Side-chain replacements in a minibinder against a ferredoxin-type protein

The starting design was a helical minibinder of 67 residues, modelled with its first, second and fourth helices against a 4Fe-4S ferredoxin-type domain-containing protein from Bacillota.

Target sequence: MLNELISELNTRGATIVKVVDISMLSANENHGYNISILIGIVLSPSYIFRLSKENIIDHSEFQEKEHLTHELAEWTADFIIAKGYKAFALSDRNLMHGFFDKATKTSSLPHKKIAILAGLGWIGKNNLLVTQEYGSALCMCTVLSNAPLPTENRSILMPKCRNCTVCKDICPAGVIHGTTWEIGMNRDLVVDVYHCNGCLKCLANCTWTQKYMENNFK

Starting design: QSSEELVENYLDEEDFERFVKAYYKEAEKLGNKVVKIKKPKGKDFKKLSKEGKNYVLAYIYFLLRLS

The predicted pose of the binder on its target:
């Protein structure tokens, strides 16, 4: 089951497929499911370069790749259901039916929390997943399931932002407070999401994202 | 399901107006050379250009990343 799932997702454009045990999370987070499947798609170095170095405000790649992760999550849920197990995609279509709080701009189980439980990275001062290989240049969605898939939980990486202020300094709305996030911490201590303009400059200009772009862009 | 449904469920009127205002300000500063978005009145997603619709949908996905 897992090898077939990974192979199909890779063919459909997923770069990252991780299976995480979530049975230790609260019922409000795991909704009675014991695993989550993370699906990730990498943003191109060209998009990062244009956003950070040329100040181009075209987010079509981000929108399209985020949308594709949500479609792949729904496809994954259907694949698992066809095998006789329960699954539920935390997709945009499903989150709007009681899994996302519009007033607080929070979900019951953020995709980035699954990513850090998988050991992919940490939550940076920009309030995004930061990975050593891609920085924040990842789109992602997740699936809840009871399928008996092997899990790969890892120790959560210590934040490597250190004394960096790049994302805070670049934010045109001034919403980044300059702390990293850890499990149990209120997201609002990291960023004022209520005044965020959605420019993604903090994603692109993060030094880890820039390192990814420079290593992979001519 | 539809892009309109996503906007209704994820953005209130204040969010939509704030985001669009910020986008127009940035686009004016850059001279509008790559992407153009028509400024909507109120929360009228259907009247946005294709580029404007893409920016609003990107914003929704970014809010989910920030959640």
């Amino acid at each position: 089951m897992l090898n077939e799932l990974i192979s199909e997702l890779n063919t459909r454009g997923a770069t990252i497929v991780k299976v995480v045990d979530i049975s230790m999370l609260s019922a409000n987070e795991n909704h009675g499911y014991n695993i989550s499947i993370l699906i990730g798609i990498v943003l191109s170095p060209s998009y990062i370069f244009r956003l950070s170095k040329e100040n181009i405000i075209d987010h079509s790649e981000f929108q399209e790749k985020e949308h594709l992760t949500h479609e792949l999550a729904e496809w994954t849920a259907d694949f698992i259901i066809a095998k006789g197990y329960k699954a539920f995609a935390l997709s945009d279509r499903n989150l709007m039916h009681g899994f996302f709080d519009k007033a607080t701009k929070t979900s019951s189980l953020p995709h980035k929390k699954i990513a850090i439980l998988a050991g992919l990275g940490w939550i940076g001062k920009n309030n995004l997943l930061v990975t050593q290989e891609y920085g924040s240049a990842l789109c992602m969605c997740t699936v809840l399931s009871n399928a008996p898939l092997p899990t790969e939980n890892r120790s959560i990486l210590m934040p490597k932002c250190r004394n960096c202020t790049v994302c805070k300094d670049i934010c045109p709305a001034g919403v980044i407070h300059g702390t990293t996030w850890e499990i149990g911490m209120n997201r609002d201590l990291v960023v004022d999401v209520y005044h965020c303009n959605g420019c993604l400059k903090c994603l692109a200009n993060c030094t880890w994202t820039q390192k990814y772009m420079e290593n992979n862009f001519k | 399901q539809s892009s309109e449904e996503l906007v209704e469920n994820y953005l209130d009127e204040e969010d939509f107006e704030r985001f669009v205002k910020a986008y127009y300000k940035e686009a004016e500063k850059l001279g509008n050379k790559v992407v153009k978005i028509k400024k909507p009145k109120g929360k009228d997603f259907k009247k946005l250009s294709k580029e404007g619709k893409n920016y609003v949908l990107a914003y929704i996905y970014f809010l989910l990343r920030l959640s």

The binder's fourth helix supplied much of the interface, setting Y61 against target H67 and D92, and F62 against a hydrophobic patch around target L128. The first helix lay along target M96 and F100, and the second ran past target N197 and I57. All structures and changes in binding described here were computed, not measured. Each design was made from and compared with the template, meaning the best design up to that point.

E26D, in the second helix, left the ranking about the same. The glutamate had rested against target I57 and formed a salt bridge with target K201. The shorter aspartate kept neither contact, which suggests that they contributed little.

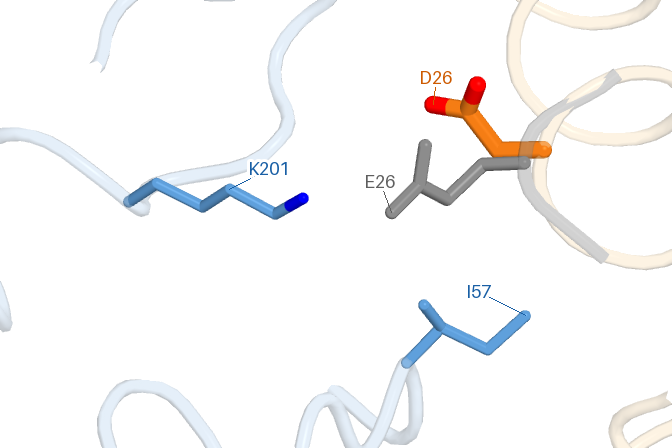
E26D beside target I57 and K201, with the old side chain in gray, the new one in orange and target residues in blue. Each close-up shows one of several predicted models, with close polar atoms joined by dashes; some don't hold up in repeat predictions, and the text doesn't count them.

L66N, at the end of the fourth helix, was predicted to leave binding essentially unchanged. Both residues touched target V193 and made backbone hydrogen bonds to target N127 and R187, and asparagine added a bond to N127. A position that works through its backbone may be fairly indifferent to its side chain.

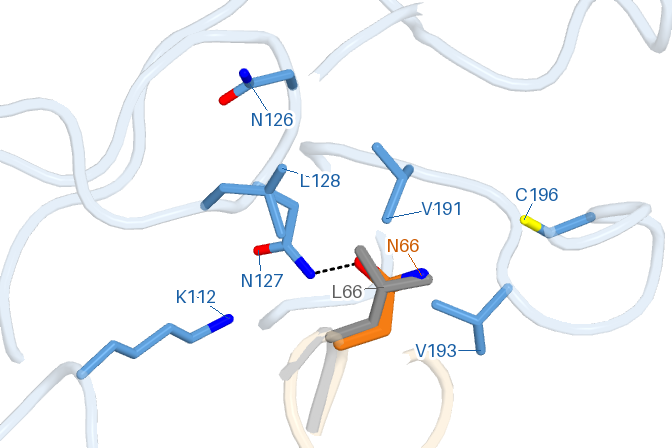
L66N among target N127, L128, V193 and C196.

The calculation was neutral toward K43Q, in the third helix. Neither lysine nor glutamine made a lasting contact with the target, so removing the charge broke no interaction there.

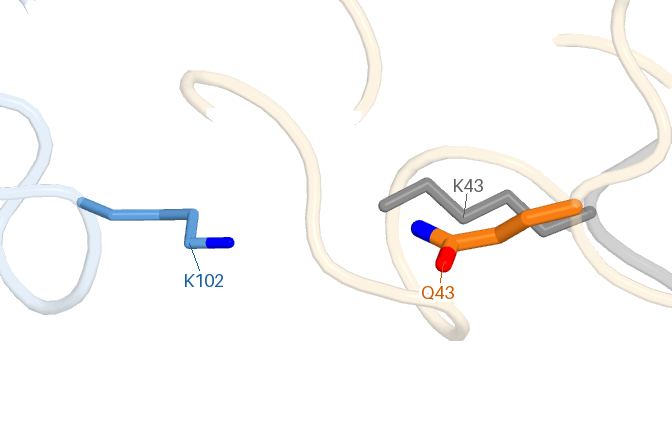
K43Q shown with target K102.

Q1M, at the amino terminus, ranked better and became the template. Glutamine had lain against target R93, whereas methionine also reached target M96, and pairing two flexible, nonpolar side chains plausibly helped. Elsewhere, binder N54 gained a hydrogen bond to target Q63, while the first helix gave up some contacts with target M96 and K102.

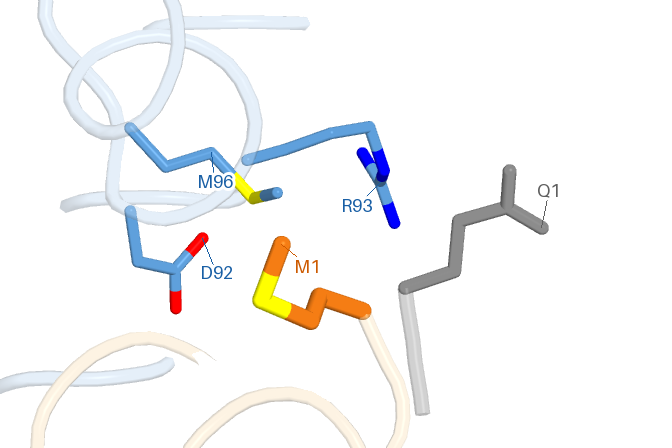
Q1M beside target D92, R93 and M96.

Y10N, in the first helix, was predicted to weaken binding. Tyrosine had laid its ring against target D92 and F100 and hydrogen-bonded to the backbone of target D92 and M96. Asparagine only grazed target L95 and K102, and was probably too small and polar to cover this surface.

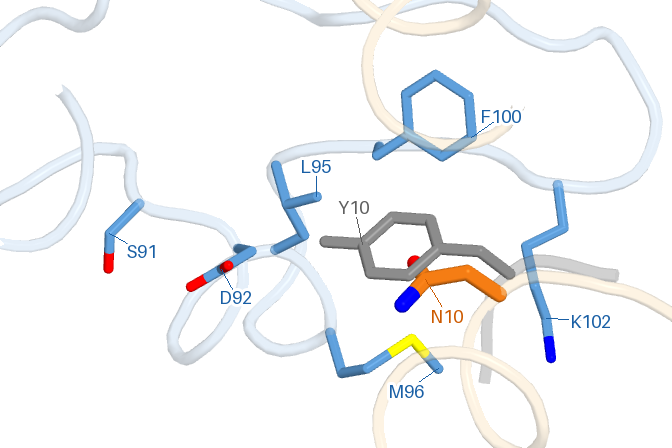
Y10N with target D92, L95, M96, F100 and K102.

With R18S, in the second helix, the design stayed level with the template. Arginine had touched target H195 and hydrogen-bonded to the backbone of target Y194 and C196, all of which serine lost. Those bonds may have been worth little in competition with water, or new contacts elsewhere, such as binder Y55 with target I57, may have compensated.

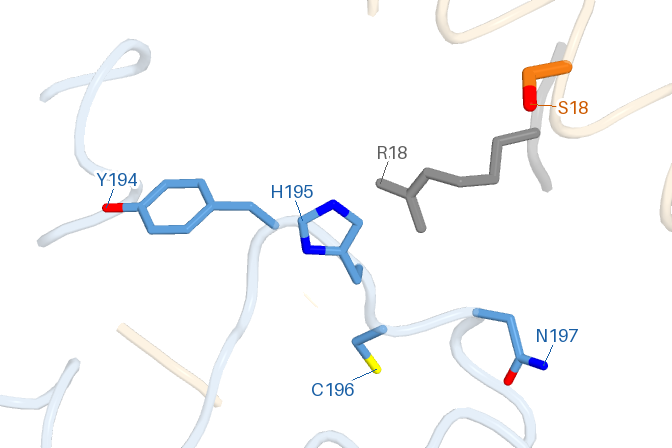
R18S beside target Y194, H195, C196 and N197.

S67A, at the carboxyl terminus, was neither superior nor inferior by the score. Alanine stayed against target T106 and S107 but no longer met target F100. The serine hydroxyl therefore seemed dispensable.

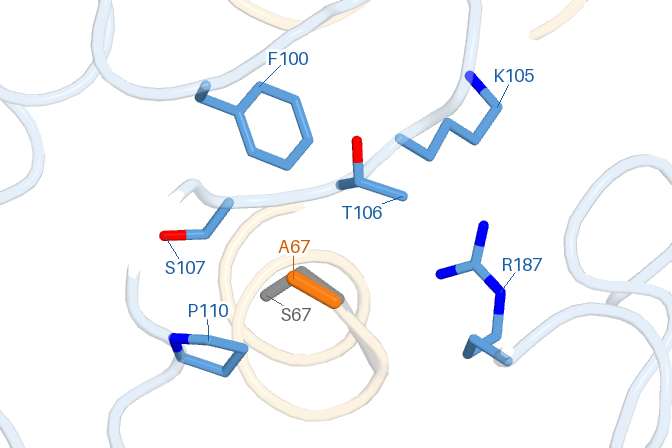
S67A near target F100, T106 and S107.

Y10K ranked far worse than the template. The tyrosine's hydrogen bonds and close packing gave way to glancing contacts around target L95 and M96, and binder L63 and S67 also lost touch with target F100. A flexible, charged chain was probably a poor substitute for a ring on this largely nonpolar patch, even with the acidic target D92 nearby.

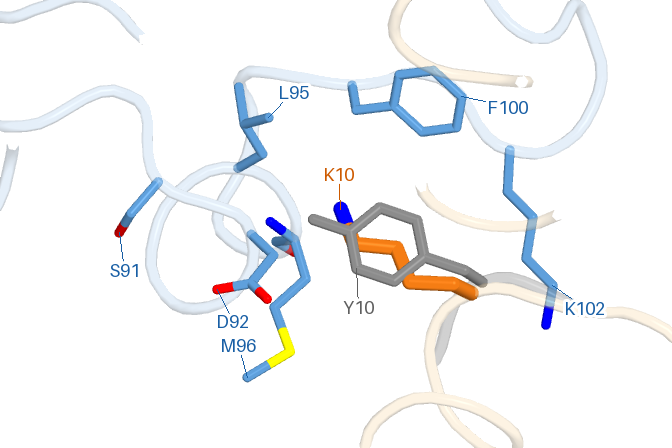
Y10K with target D92, L95, M96, F100 and K102.

The calculation disfavored F62I, in the binder's fourth helix. Isoleucine kept the contacts with the target's own F62, G198 and L200, but lost those the phenylalanine had made with target L128 and C196. The shorter, branched side chain likely left the site underfilled, so hydrophobic character alone did not appear sufficient.

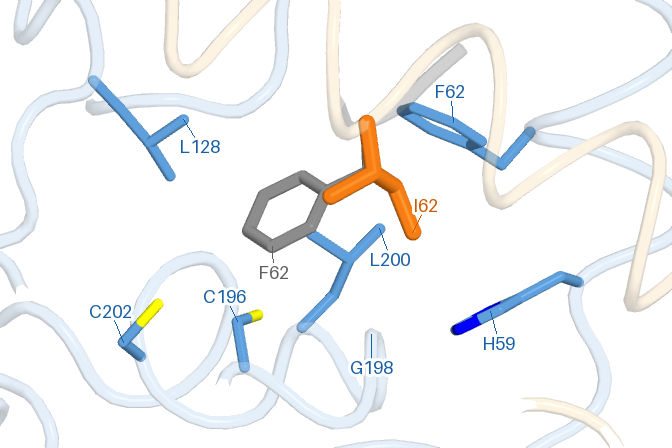
Binder F62I among target F62, L128, C196, G198 and L200.

L57Y, earlier in the same helix, was inferior by the score. Both side chains leaned on target Q63, but binder N54 lost its hydrogen bond to that residue. The bulkier ring may have disturbed the local fit, though the contacts gave no clear explanation.

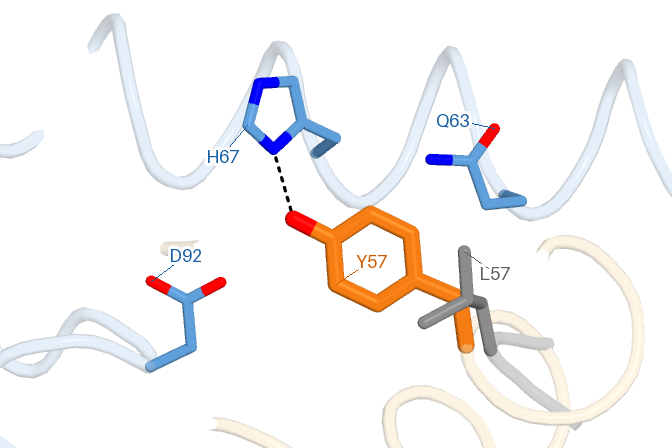
L57Y beside target Q63, H67 and D92.

N32K, in the loop after the second helix, was predicted to strengthen binding and joined Q1M in the template. Asparagine had made no persistent contact, and lysine merely brushed target I57. Other contacts shifted: binder E8 and R18 gained hydrogen bonds to target K102 and N197 respectively, while binder E26 lost its salt bridge and binder N54 and Y55 lost hydrogen bonds. The benefit may have been indirect, since the lysine's own contact hardly accounted for it.

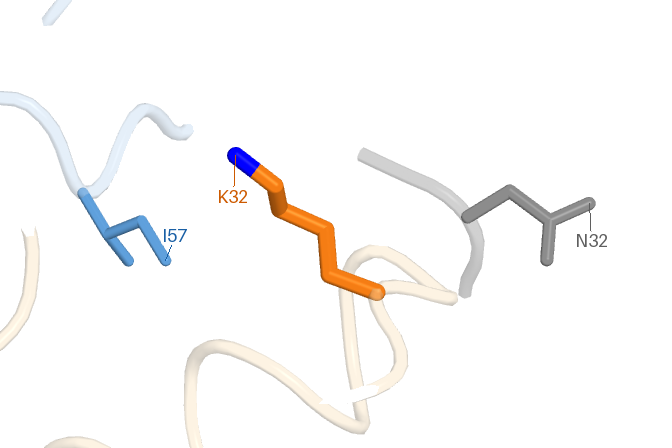
N32K near target I57, with the old binder laid onto the new pose.

D12P, in the loop between the first two helices, made no appreciable difference to the ranking. Proline settled against target K102, which aspartate had only skimmed, but the closer contact brought no evident advantage.

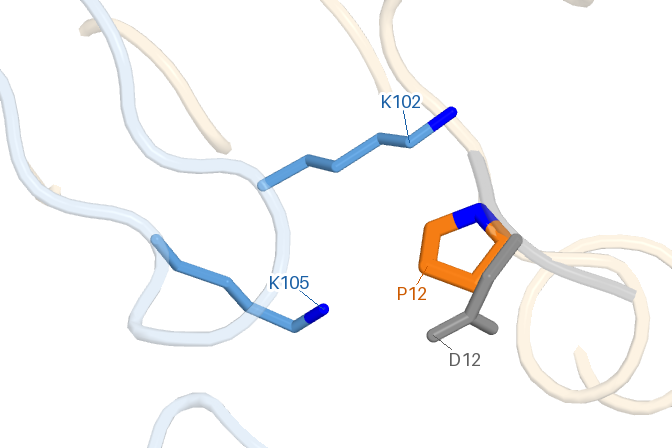
D12P with target K102 and K105.

Predicted binding held about steady with Y59W, in the fourth helix. Tyrosine had covered target N197 and G198, whereas tryptophan covered target C196 and G198. The larger ring seemed simply to trade one neighbor for another.

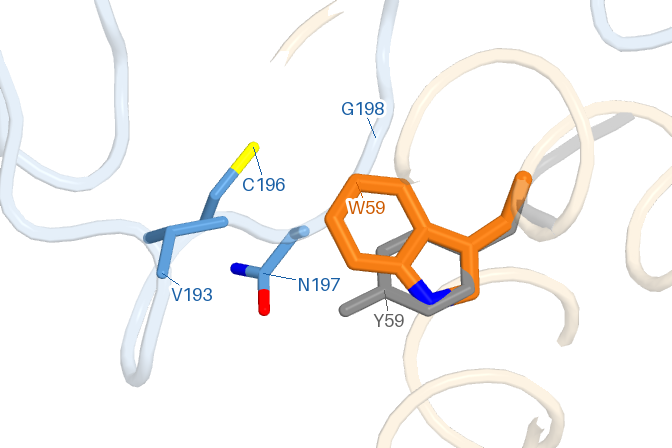
Y59W beside target C196, N197 and G198.

Y10F ranked on a par with the template. Phenylalanine gave up the hydrogen bonds to the target backbone, yet remained against target D92, M96 and F100 and added L95. Set beside the asparagine and lysine replacements, this suggests that the aromatic ring mattered much more than its hydroxyl.

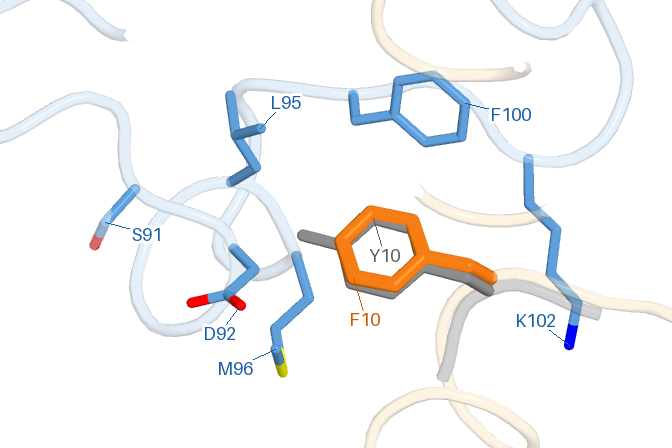
Y10F with target D92, L95, M96 and F100.

F19V, in the second helix, was favored by the calculation and was carried into the template. Phenylalanine had lain against target N197 and G198, while valine scarcely reached N197. Meanwhile, binder E26 recovered its salt bridge with target K201, and binder N54 its hydrogen bond to target Q63. Less bulk may have let the helices seat more comfortably, although the recovered bonds are an uncertain explanation, since both had vanished in the better-ranked N32K design.

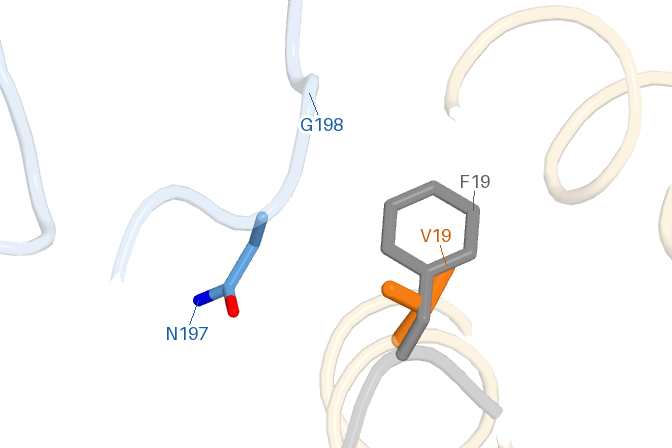
F19V beside target N197 and G198.

R65M, in the fourth helix, was roughly equal to the template by the score and was not kept. Arginine had formed a salt bridge with target E66 and hydrogen bonds to the backbone of target S136 and L138. Methionine instead nestled against target F62 and L128, so nonpolar packing may have offset the lost polar bonds.

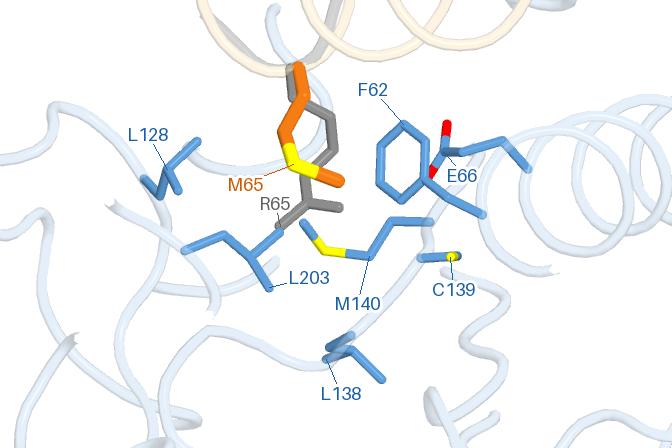
R65M among target F62, E66, L128 and L138.

The best design overall carried Q1M/F19V/N32K. It ranked far better than the start, and its interface was predicted with confidence.

Final design: MSSEELVENYLDEEDFERVVKAYYKEAEKLGKKVVKIKKPKGKDFKKLSKEGKNYVLAYIYFLLRLS

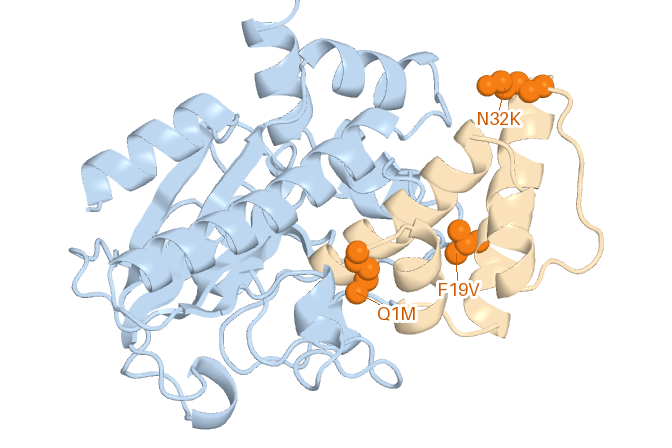
The final complex, with the target in pale blue, the binder in pale orange and the side chains of Q1M/F19V/N32K as orange spheres.

Against this target, the predictions favor aromatic rings at two binder positions: tyrosine or phenylalanine at 10, facing target D92, M96 and F100, and phenylalanine at 62, reaching target L128 and C196. Binder Y61 also made extensive contacts, though it was never varied. Around this core, they favor methionine at position 1 beside target M96, valine over phenylalanine at 19, and lysine at 32. The polar bonds of binder R18, E26 and R65 could each be given up with little predicted effect. The replacements to avoid are a small polar or positively charged residue at 10, a shorter branched one at 62, and tyrosine in place of leucine at 57.